The target is a multi-ubiquitin domain-containing protein from Hyphomicrobiales, possibly just one domain of it.

Target sequence: MANPNADTVEIFVNTQPHHVSKGEISHADLVKIAYGVVGEEVRGYSVTYERGPNPDKPDDVLPFGGSIKVKKDMRFDVFPTGRS

Starting antibody Fv, numbered sequentially along each chain: VH: QVQLQESGPGLVKPSETLSLTCTVSGGSMKGYKWSWIRQPPGKGLEWIGYINYKGIAQYNPSLKSRVTISVDTAKNQFSLNLNSVTAADTAVYYCARSSRIKVDPDDYFRYMDVWGQGTPVTVSS VL: DIVMTQSPLSLPVTPGEPASMSCRSSQSLQLSDGYNLLDWYLQKPGQSPQLLIYLASYRASGVSDRFSGSGSGTNFTLKISRVEAEDVGVYYCMQDYRRPYTFGPGTKVDIK

Predicted starting complex, target first:
């Protein structure tokens, strides 16, 4: 039986490990992972990341409606807007 | 040659705010993390937090309710505010730079490669 | 929080002889790609800490090849092949695997 994680990478969301599909991950995906929130309420959350794929911007904001290519061991912080 | 220098008052009264500034000379703040670390007398090191040039900060949860780190790129400085201090906050405070290193084409890691000289702060009435 | 421990806490040494010290973490510091997020710092008397080793085994720029780091997961070792007088100080391990980043209590190296 094929390993179900063969096409996944490990990342961290609010310090907790998660296995996600290779490719891109969205702001909405990360809010869902962190808080279980979906739909229009996603707009009320902020996402920052570290160890990102662009060496010129390794630590930055992932804006609402945005996506970023997943790199193994990336660190995401997801929080309600107005908290850090 | 990048150099870091802490500045601020060496004596702070209990319940007041400790305010320190780290001045960065000889280099840009962009692309690095800028950290505060402290060392109580005769004790080990404690990470307080870090900030990048865009103002994205992370804090030690043990201090998060009392600490703010800020950055002023026009002055090439970053600062520490620690509210409501007690004698337990007496320490030498260090600022430090975390640099990037690539160990292969797809990965980079960070380490604190440049430290300030440290500034002693005493919390006493 | 990841708790870091070090042994011995005090290490008397004779110049010219080797020295060895260990660091242990309460959970693995190894990333999925095999790198260990464990650094070593030396704090000489009256000075700020200086980086010696990063990623468990890589020497920082300008650090003597007398220093070597090894280990993985939860167990790490720093060795000095021949101790010199300027090696006196406190050696701290630190993890940056997971926030909050934490230091060990230090190993104090003194000339006996």
């Amino acid at each position: 039986m094929a390993n179900p994680n063969a096409d996944t990478v490990e990342i961290f969301v609010n310090t907790q490990p998660h296995h996600v599909s290779k490719g891109e991950i969205s702001h909405a995906d990360l809010v869902k992972i962190a808080y279980g929130v979906v739909g229009e309420e996603v707009r009320g959350y902020s996402v920052t990341y570290e160890r990102g794929p662009n060496p010129d911007k390794p630590d930055d904001v992932l804006p609402f409606g945005g996506s970023i290519k997943v790199k193994k061991d990336m660190r995401f912080d997801v929080f309600p807007t107005g908290r850090s | 040659q990048v150099q870091l220098q802490e500045s601020g008052p060496g004596l702070v009264k209990p319940s007041e705010t400790l305010s320190l500034t780290c001045t960065v000379s000889g280099g840009s703040m962009k692309g690095y993390k800028w950290s505060w670390i402290r060392q109580p007398p005769g004790k080990g090191l404690e990470w307080i937090g870090y900030i990048n040039y865009k103002g994205i900060a992370q804090y030690n949860p043990s201090l998060k309710s009392r600490v703010t780190i800020s950055v002023d790129t026009a002055k090439n400085q970053f600062s520490l505010n620690l509210n409501s201090v007690t004698a337990a906050d007496t320490a030498v405070y260090y600022c430090a730079r975390s640099s990037r290193i690539k160990v292969d084409p797809d990965d980079y890691f960070r380490y604190m490669d440049v430290w300030g000289q440290g500034t002693p702060v005493t919390v006493s009435s | 929080d990841i708790v870091m421990t070090q042994s011995p806490l005090s290490l008397p040494v004779t110049p010219g002889e080797p020295a060895s010290m260990s660091c242990r973490s309460s959970q693995s510091l190894q990333l999925s790609d095999g790198y260990n997020l464990l650094d070593w710092y030396l704090q000489k008397p009256g000075q700020s800490p200086q980086l010696l080793i990063y990623l468990a085994s890589y020497r920082a720029s300008g650090v003597s090849d007398r220093f070597s780091g090894s280990g993985s997961g939860t167990n790490f070792t720093l060795k000095i092949s021949r101790v010199e007088a300027e090696d006196v100080g406190v050696y701290y391990c630190m993890q940056d695997y997971r926030r909050p980043y934490t230091f060990g209590p230090g190993t104090k190296v003194d000339i006996k």

All structures and binding outcomes described here were computed, not measured.

The first variant was VL Arg98Leu, in CDR-L3, where the arginine had lain against target Thr15 and hydrogen-bonded to its backbone. Honestly, the mutant looked like an improvement in the prediction, and it became the template. Leucine gave up the hydrogen bond but covered target Phe12 as well as Thr15, and VH Asp107 gained a salt bridge to target Arg51. A nonpolar side chain probably suited that patch in this pose.

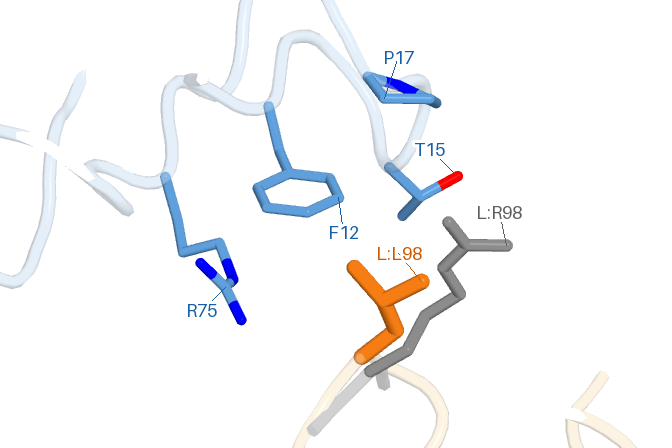
VL Arg98Leu near target Phe12, Thr15, Pro17 and Arg75, with the old side chain gray, the new one orange and target residues blue. These views use one predicted model apiece and draw its polar contacts as dashes; the description keeps to bonds found in a majority of the models.

VL Asp33Ile + Leu37Tyr changed CDR-L1. The aspartate had touched target Lys72, close to the like-charged Asp73, and the leucine had only grazed Arg75. The computed verdict was a probable impairment. Isoleucine kept the Lys72 contact and tyrosine hydrogen-bonded to target Arg51, while VH Tyr108 left target Pro55. These contacts did not clearly explain the decline.

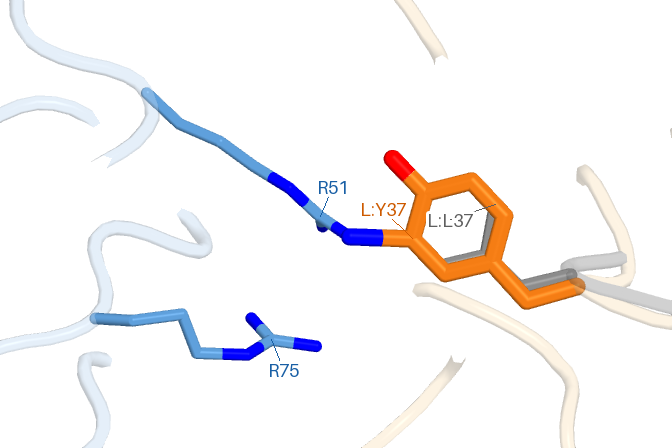
VL Leu37Tyr with target Arg51 and Arg75.

Next came VL Tyr97Phe + Arg99Glu. The tyrosine had rested on target Phe12, its backbone bonded to Arg75, and the arginine had formed salt bridges with Glu50 and Asp77. The pair was predicted to make binding far worse, and no reliable pose emerged. A glutamate facing those carboxylates was the likelier culprit, though neither mutation was tested alone.

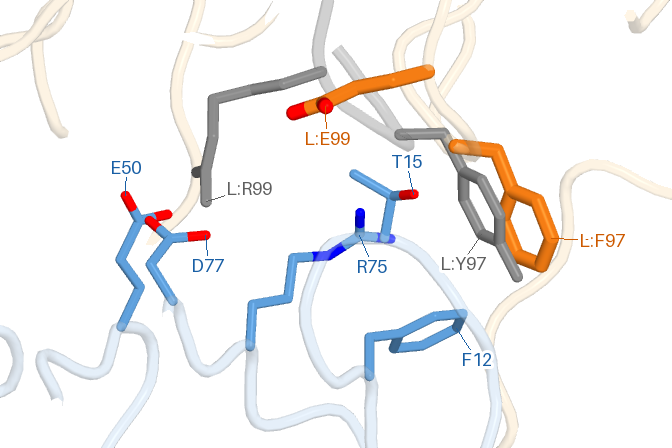
VL Tyr97Phe + Arg99Glu with target Phe12, Thr15, Glu50, Arg75 and Asp77.

VH Lys54Arg + Asp107Gly altered a CDR-H2 lysine paired with target Asp60 and a CDR-H3 aspartate paired with Arg51 and Lys71. The modelled mutant looked like a step backward. Arginine kept the Asp60 bridge but sat near the positive target Lys57, and glycine scarcely reached Lys71. Either the repulsion or the lost bridges could have been responsible.

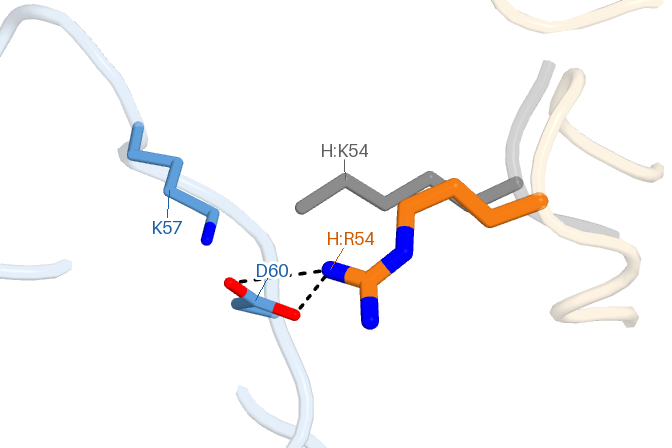
VH Lys54Arg with target Lys57 and Asp60.

In VH Tyr108Asp + VL Leu31Trp, the original tyrosine had lain on target Pro55 and Pro58, its backbone bonded to Arg51, and the leucine had touched Asp73. The prediction was a severe impairment, with no dependable docking. Aspartate would be a poor cover for prolines, and tryptophan may have been too bulky.

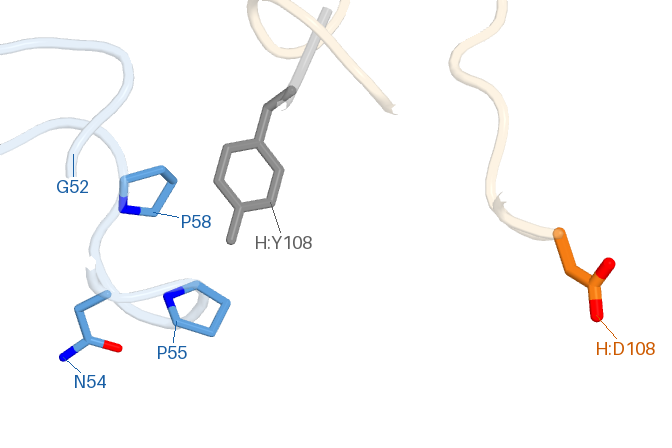
VH Tyr108Asp, laid onto the template's pose, with target Gly52, Asn54, Pro55 and Pro58.

VL Arg99Gly removed the side chain that had bridged target Glu50 and Asp77. It was expected to make the Fv bind worse. The pose shifted, the glycine backbone hydrogen-bonded to target Thr15 and Gln16, and VH Lys33 picked up Asp77. In this background the new contacts apparently did not repay the losses, which included the bridge from VH Lys54 to target Asp60.

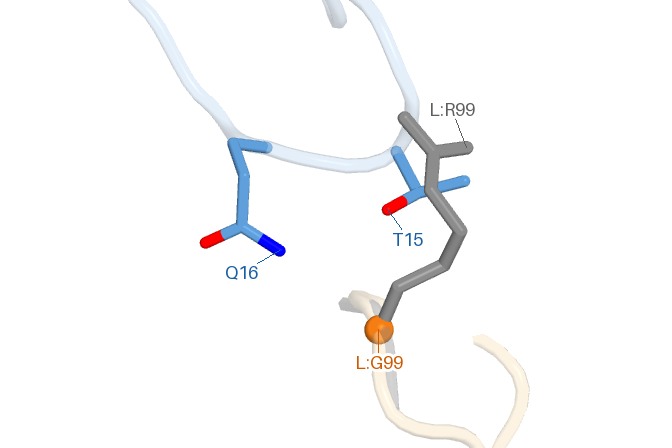
VL Arg99Gly with target Thr15 and Gln16, the old binder laid onto the new pose.

VH Asp107Tyr + VL Leu98Met replaced the partner of target Arg51 and Lys71, along with the leucine on Phe12 and Thr15. This looked like a long step backward in the model, which found no convincing pose. Methionine is a mild substitute for leucine, so losing the acid was the more plausible cause.

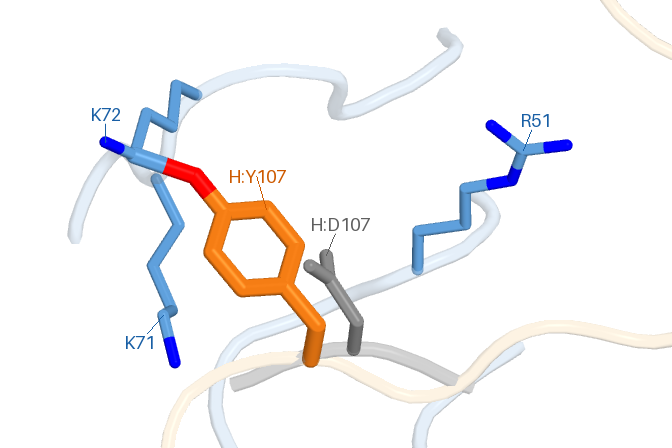
VH Asp107Tyr with target Arg51, Lys71 and Lys72.

VL Asp33Glu + Leu37Phe enlarged the residues beside target Lys72 and Asp73 and at the fringe of Arg75. A large impairment was predicted, and the complex could not be placed with confidence. Crowding was possible, but there were no contacts to judge by.

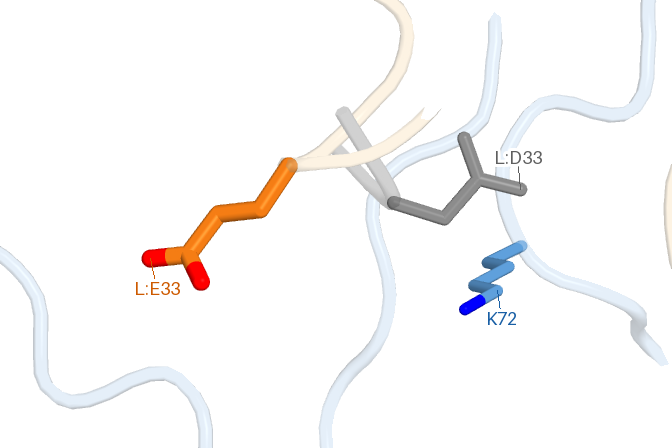
VL Asp33Glu, laid onto the template's pose, with target Lys72.

VH Asp107Ile + VL Tyr101Phe changed the aspartate bridging target Arg51 and Lys71 and a CDR-L3 tyrosine that just brushed Glu50. Computed binding became much worse. Phenylalanine settled on target Arg75, but isoleucine made no lasting contact. Every variant lacking VH Asp107 had fared worse, suggesting that its charge mattered, although each carried another mutation.

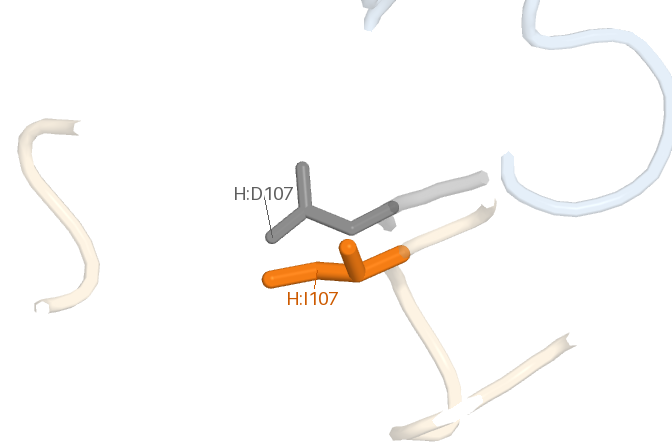
VH Asp107Ile, the old binder laid onto the new pose, with no target residue close enough to draw.

In VH Arg100Phe + VL Leu98Glu, the CDR-H3 arginine had bonded to the backbone of target Pro55 and lain on Pro58, while the leucine had covered Phe12 and Thr15. The mutant looked like a major setback in the prediction. Phenylalanine hardly reached Pro55 and glutamate only skimmed target Arg75, so the loss of both sets of contacts probably contributed.

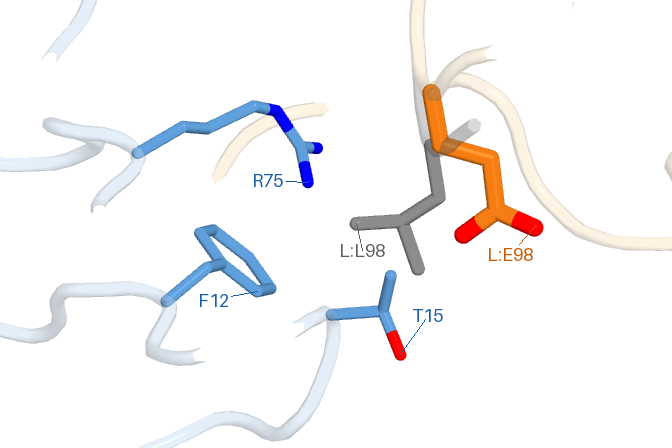
VL Leu98Glu with target Phe12, Thr15 and Arg75.

VH Tyr108Met + VL Leu98Glu took the ring off target Pro55 and Pro58 and the leucine off Phe12 and Thr15. The modelled result was a heavy impairment, without a trustworthy pose. Methionine may not have matched a flat ring against proline, but the glutamate could equally have been to blame.

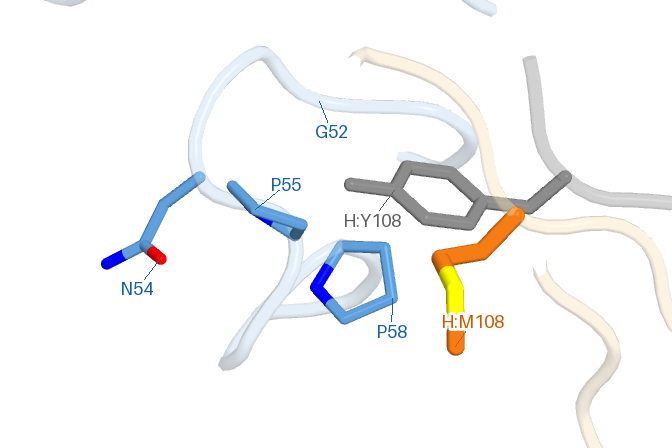
VH Tyr108Met with target Gly52, Asn54, Pro55 and Pro58.

VH Ile56Leu + VL Asp96Asn changed a CDR-H2 residue touching target Thr48, Asp60 and Val61 and a CDR-L3 residue with no persistent contact. The pair was predicted to improve binding and became the template. Leucine kept only Asp60, and asparagine stayed clear of the target. VH Tyr50 now packed against target Glu50, and VH Tyr108 moved from target Pro55 toward Arg51 and Gly52. The benefit may have been indirect and could not be assigned to either mutation.

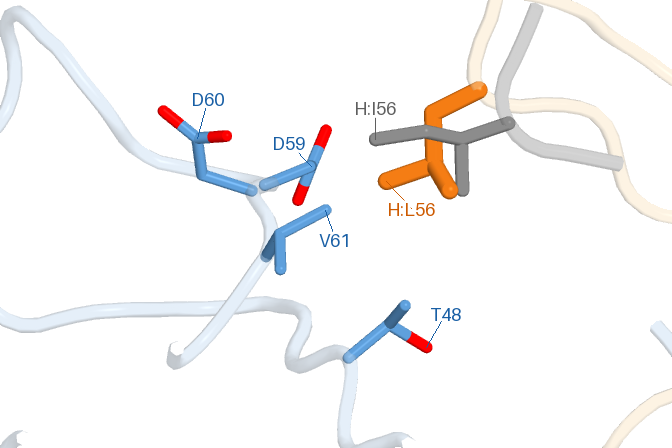
VH Ile56Leu with target Thr48, Asp59, Asp60 and Val61.

VL Leu98Arg reversed the earlier mutation, at a leucine that now touched only target Thr15. The revertant looked like a step backward in the model. Arginine regained its hydrogen bond to the Thr15 backbone, but this pose again seemed to prefer leucine, perhaps because a charge is costly to shield from water there.

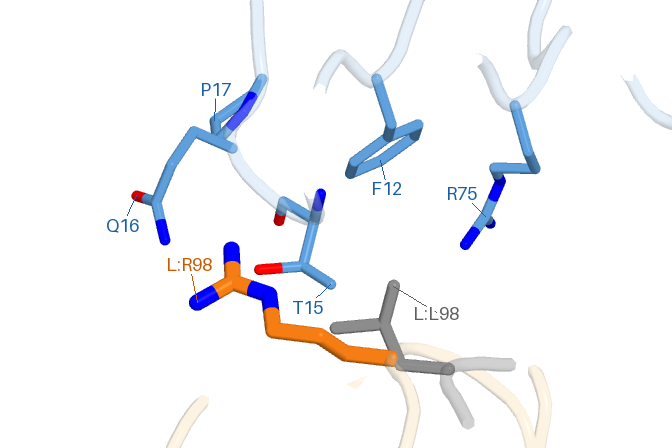
VL Leu98Arg with target Phe12, Thr15, Gln16, Pro17 and Arg75.

VH Leu56Ile + VL Ser32Pro replaced the leucine on target Asp60 and a CDR-L1 serine hydrogen-bonded to Asp73. The computation indicated a large impairment. Isoleucine recovered target Thr48 and Val61, but proline lost the hydrogen bond and VL Asp33 came off target Lys72. Earlier templates had tolerated isoleucine, so suspicion fell mainly on the proline, which lacks a hydroxyl and constrains the loop.

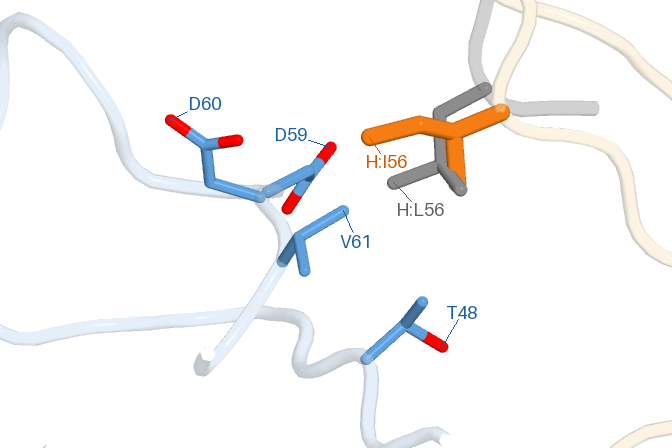
VH Leu56Ile with target Thr48, Asp59, Asp60 and Val61.

VL Leu98Arg + Arg99Gly changed the leucine on target Thr15 and the arginine bridging Glu50 and Asp77. Together they were predicted to make the Fv bind better, and this became the template. The pose shifted, with the glycine backbone bonding to target Thr15 and Gln16, and the new arginine bonding to Gln16 and lying on Pro17. VH Lys33 and Tyr50 took over target Asp77.

Each mutation had been unfavorable alone, though the glycine was tested on an older template. Glycine probably let CDR-L3 approach the target backbone, giving VL Arg98 a more suitable site.

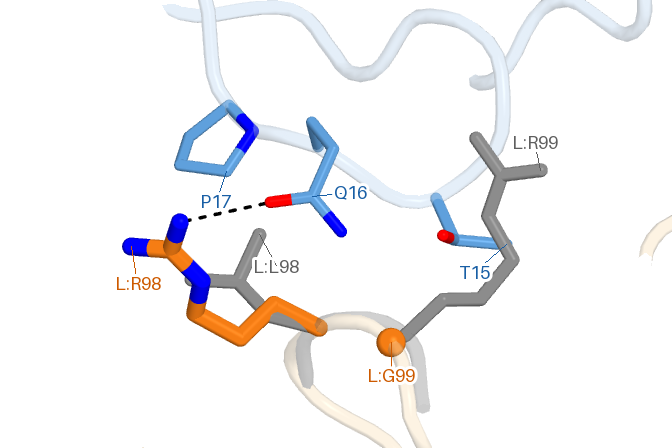
VL Leu98Arg + Arg99Gly with target Thr15, Gln16 and Pro17, the old binder laid onto the new pose.

VH Leu56Ser + VL Leu31Phe followed. In the shifted pose, VH Leu56 had spread over target Ser46, Val47, Thr48, Asp77, Val78 and Phe79, and VL Leu31 had touched Phe12 and Asp73. The modelled mutant looked like a big step backward. Phenylalanine preserved its site's contacts, whereas serine retained only Phe79, and neighboring CDR-H2 residues lost their hold on target Thr48 and Phe79. The small polar side chain probably left that strand surface uncovered.

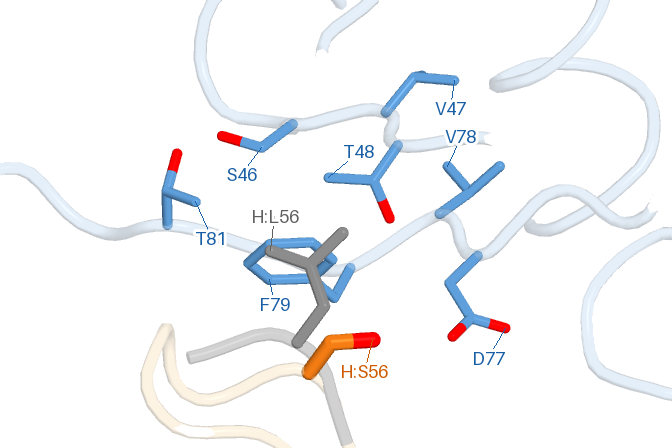
VH Leu56Ser with target Ser46, Val47, Thr48, Asp77, Val78, Phe79 and Thr81.

VH Asp106Asn neutralized a CDR-H3 residue that only grazed target Pro55 and Lys71. The prediction was a probable wash, and the template stayed. Asparagine was just as peripheral, so the charge seemed to matter little.

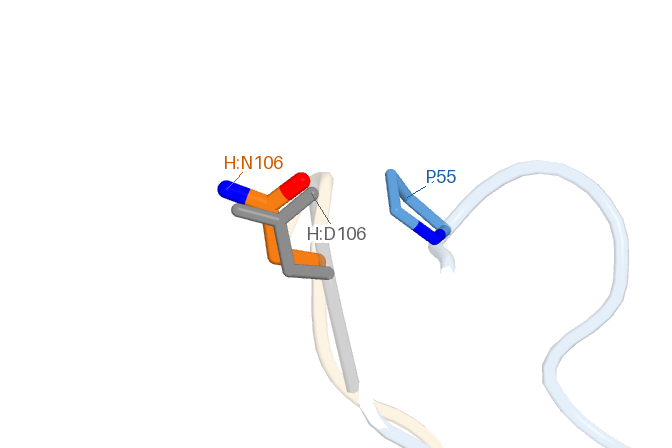
VH Asp106Asn with target Pro55.

The best design was therefore the template made by VL Leu98Arg + Arg99Gly. It differed from the start by VH Ile56Leu + VL Asp96Asn + VL Arg99Gly, with VL Arg98 restored. It was predicted to bind far better than the start, with a confidently modelled interface.

Final design: VH: QVQLQESGPGLVKPSETLSLTCTVSGGSMKGYKWSWIRQPPGKGLEWIGYINYKGLAQYNPSLKSRVTISVDTAKNQFSLNLNSVTAADTAVYYCARSSRIKVDPDDYFRYMDVWGQGTPVTVSS VL: DIVMTQSPLSLPVTPGEPASMSCRSSQSLQLSDGYNLLDWYLQKPGQSPQLLIYLASYRASGVSDRFSGSGSGTNFTLKISRVEAEDVGVYYCMQNYRGPYTFGPGTKVDIK

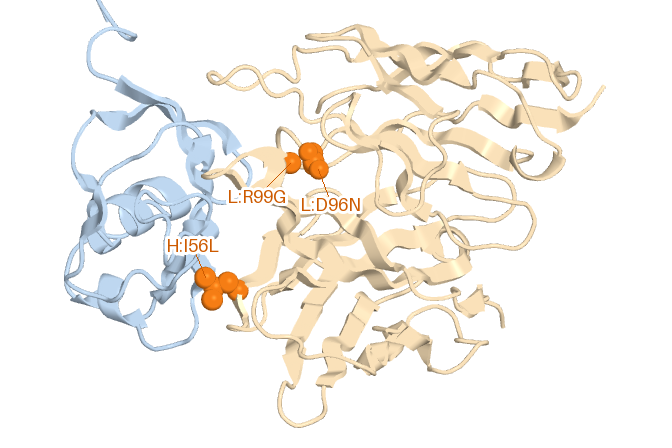
The final complex, target pale blue and binder pale orange, with side chains that differ from the start as orange spheres.

In the final pose, the predictions favored a leucine-like side chain at VH 56, covering the target strands around Thr48 and Phe79. They favored glycine at VL 99 against target Thr15 and Gln16, paired with arginine at VL 98 reaching Gln16 and Pro17. With arginine still at VL 99, leucine was preferred at VL 98.

Complementary charges surrounded these contacts: VH Lys33, Arg100 and Arg110 met the target's acidic Glu50, Asp59 and Asp77, and VH Asp107 met Arg51 and Lys71. The favored designs also kept rings at VH 108 and VL 97, on target Pro58 and Phe12, and the VL Ser32 hydroxyl on target Asp73.

The predictions argued against acids at VL 98, VL 99 or VH 108, serine at VH 56, losing the acid at VH 107, and proline or added bulk in CDR-L1. Those warnings came from paired mutations, mostly in the earlier pose, so each remains tentative.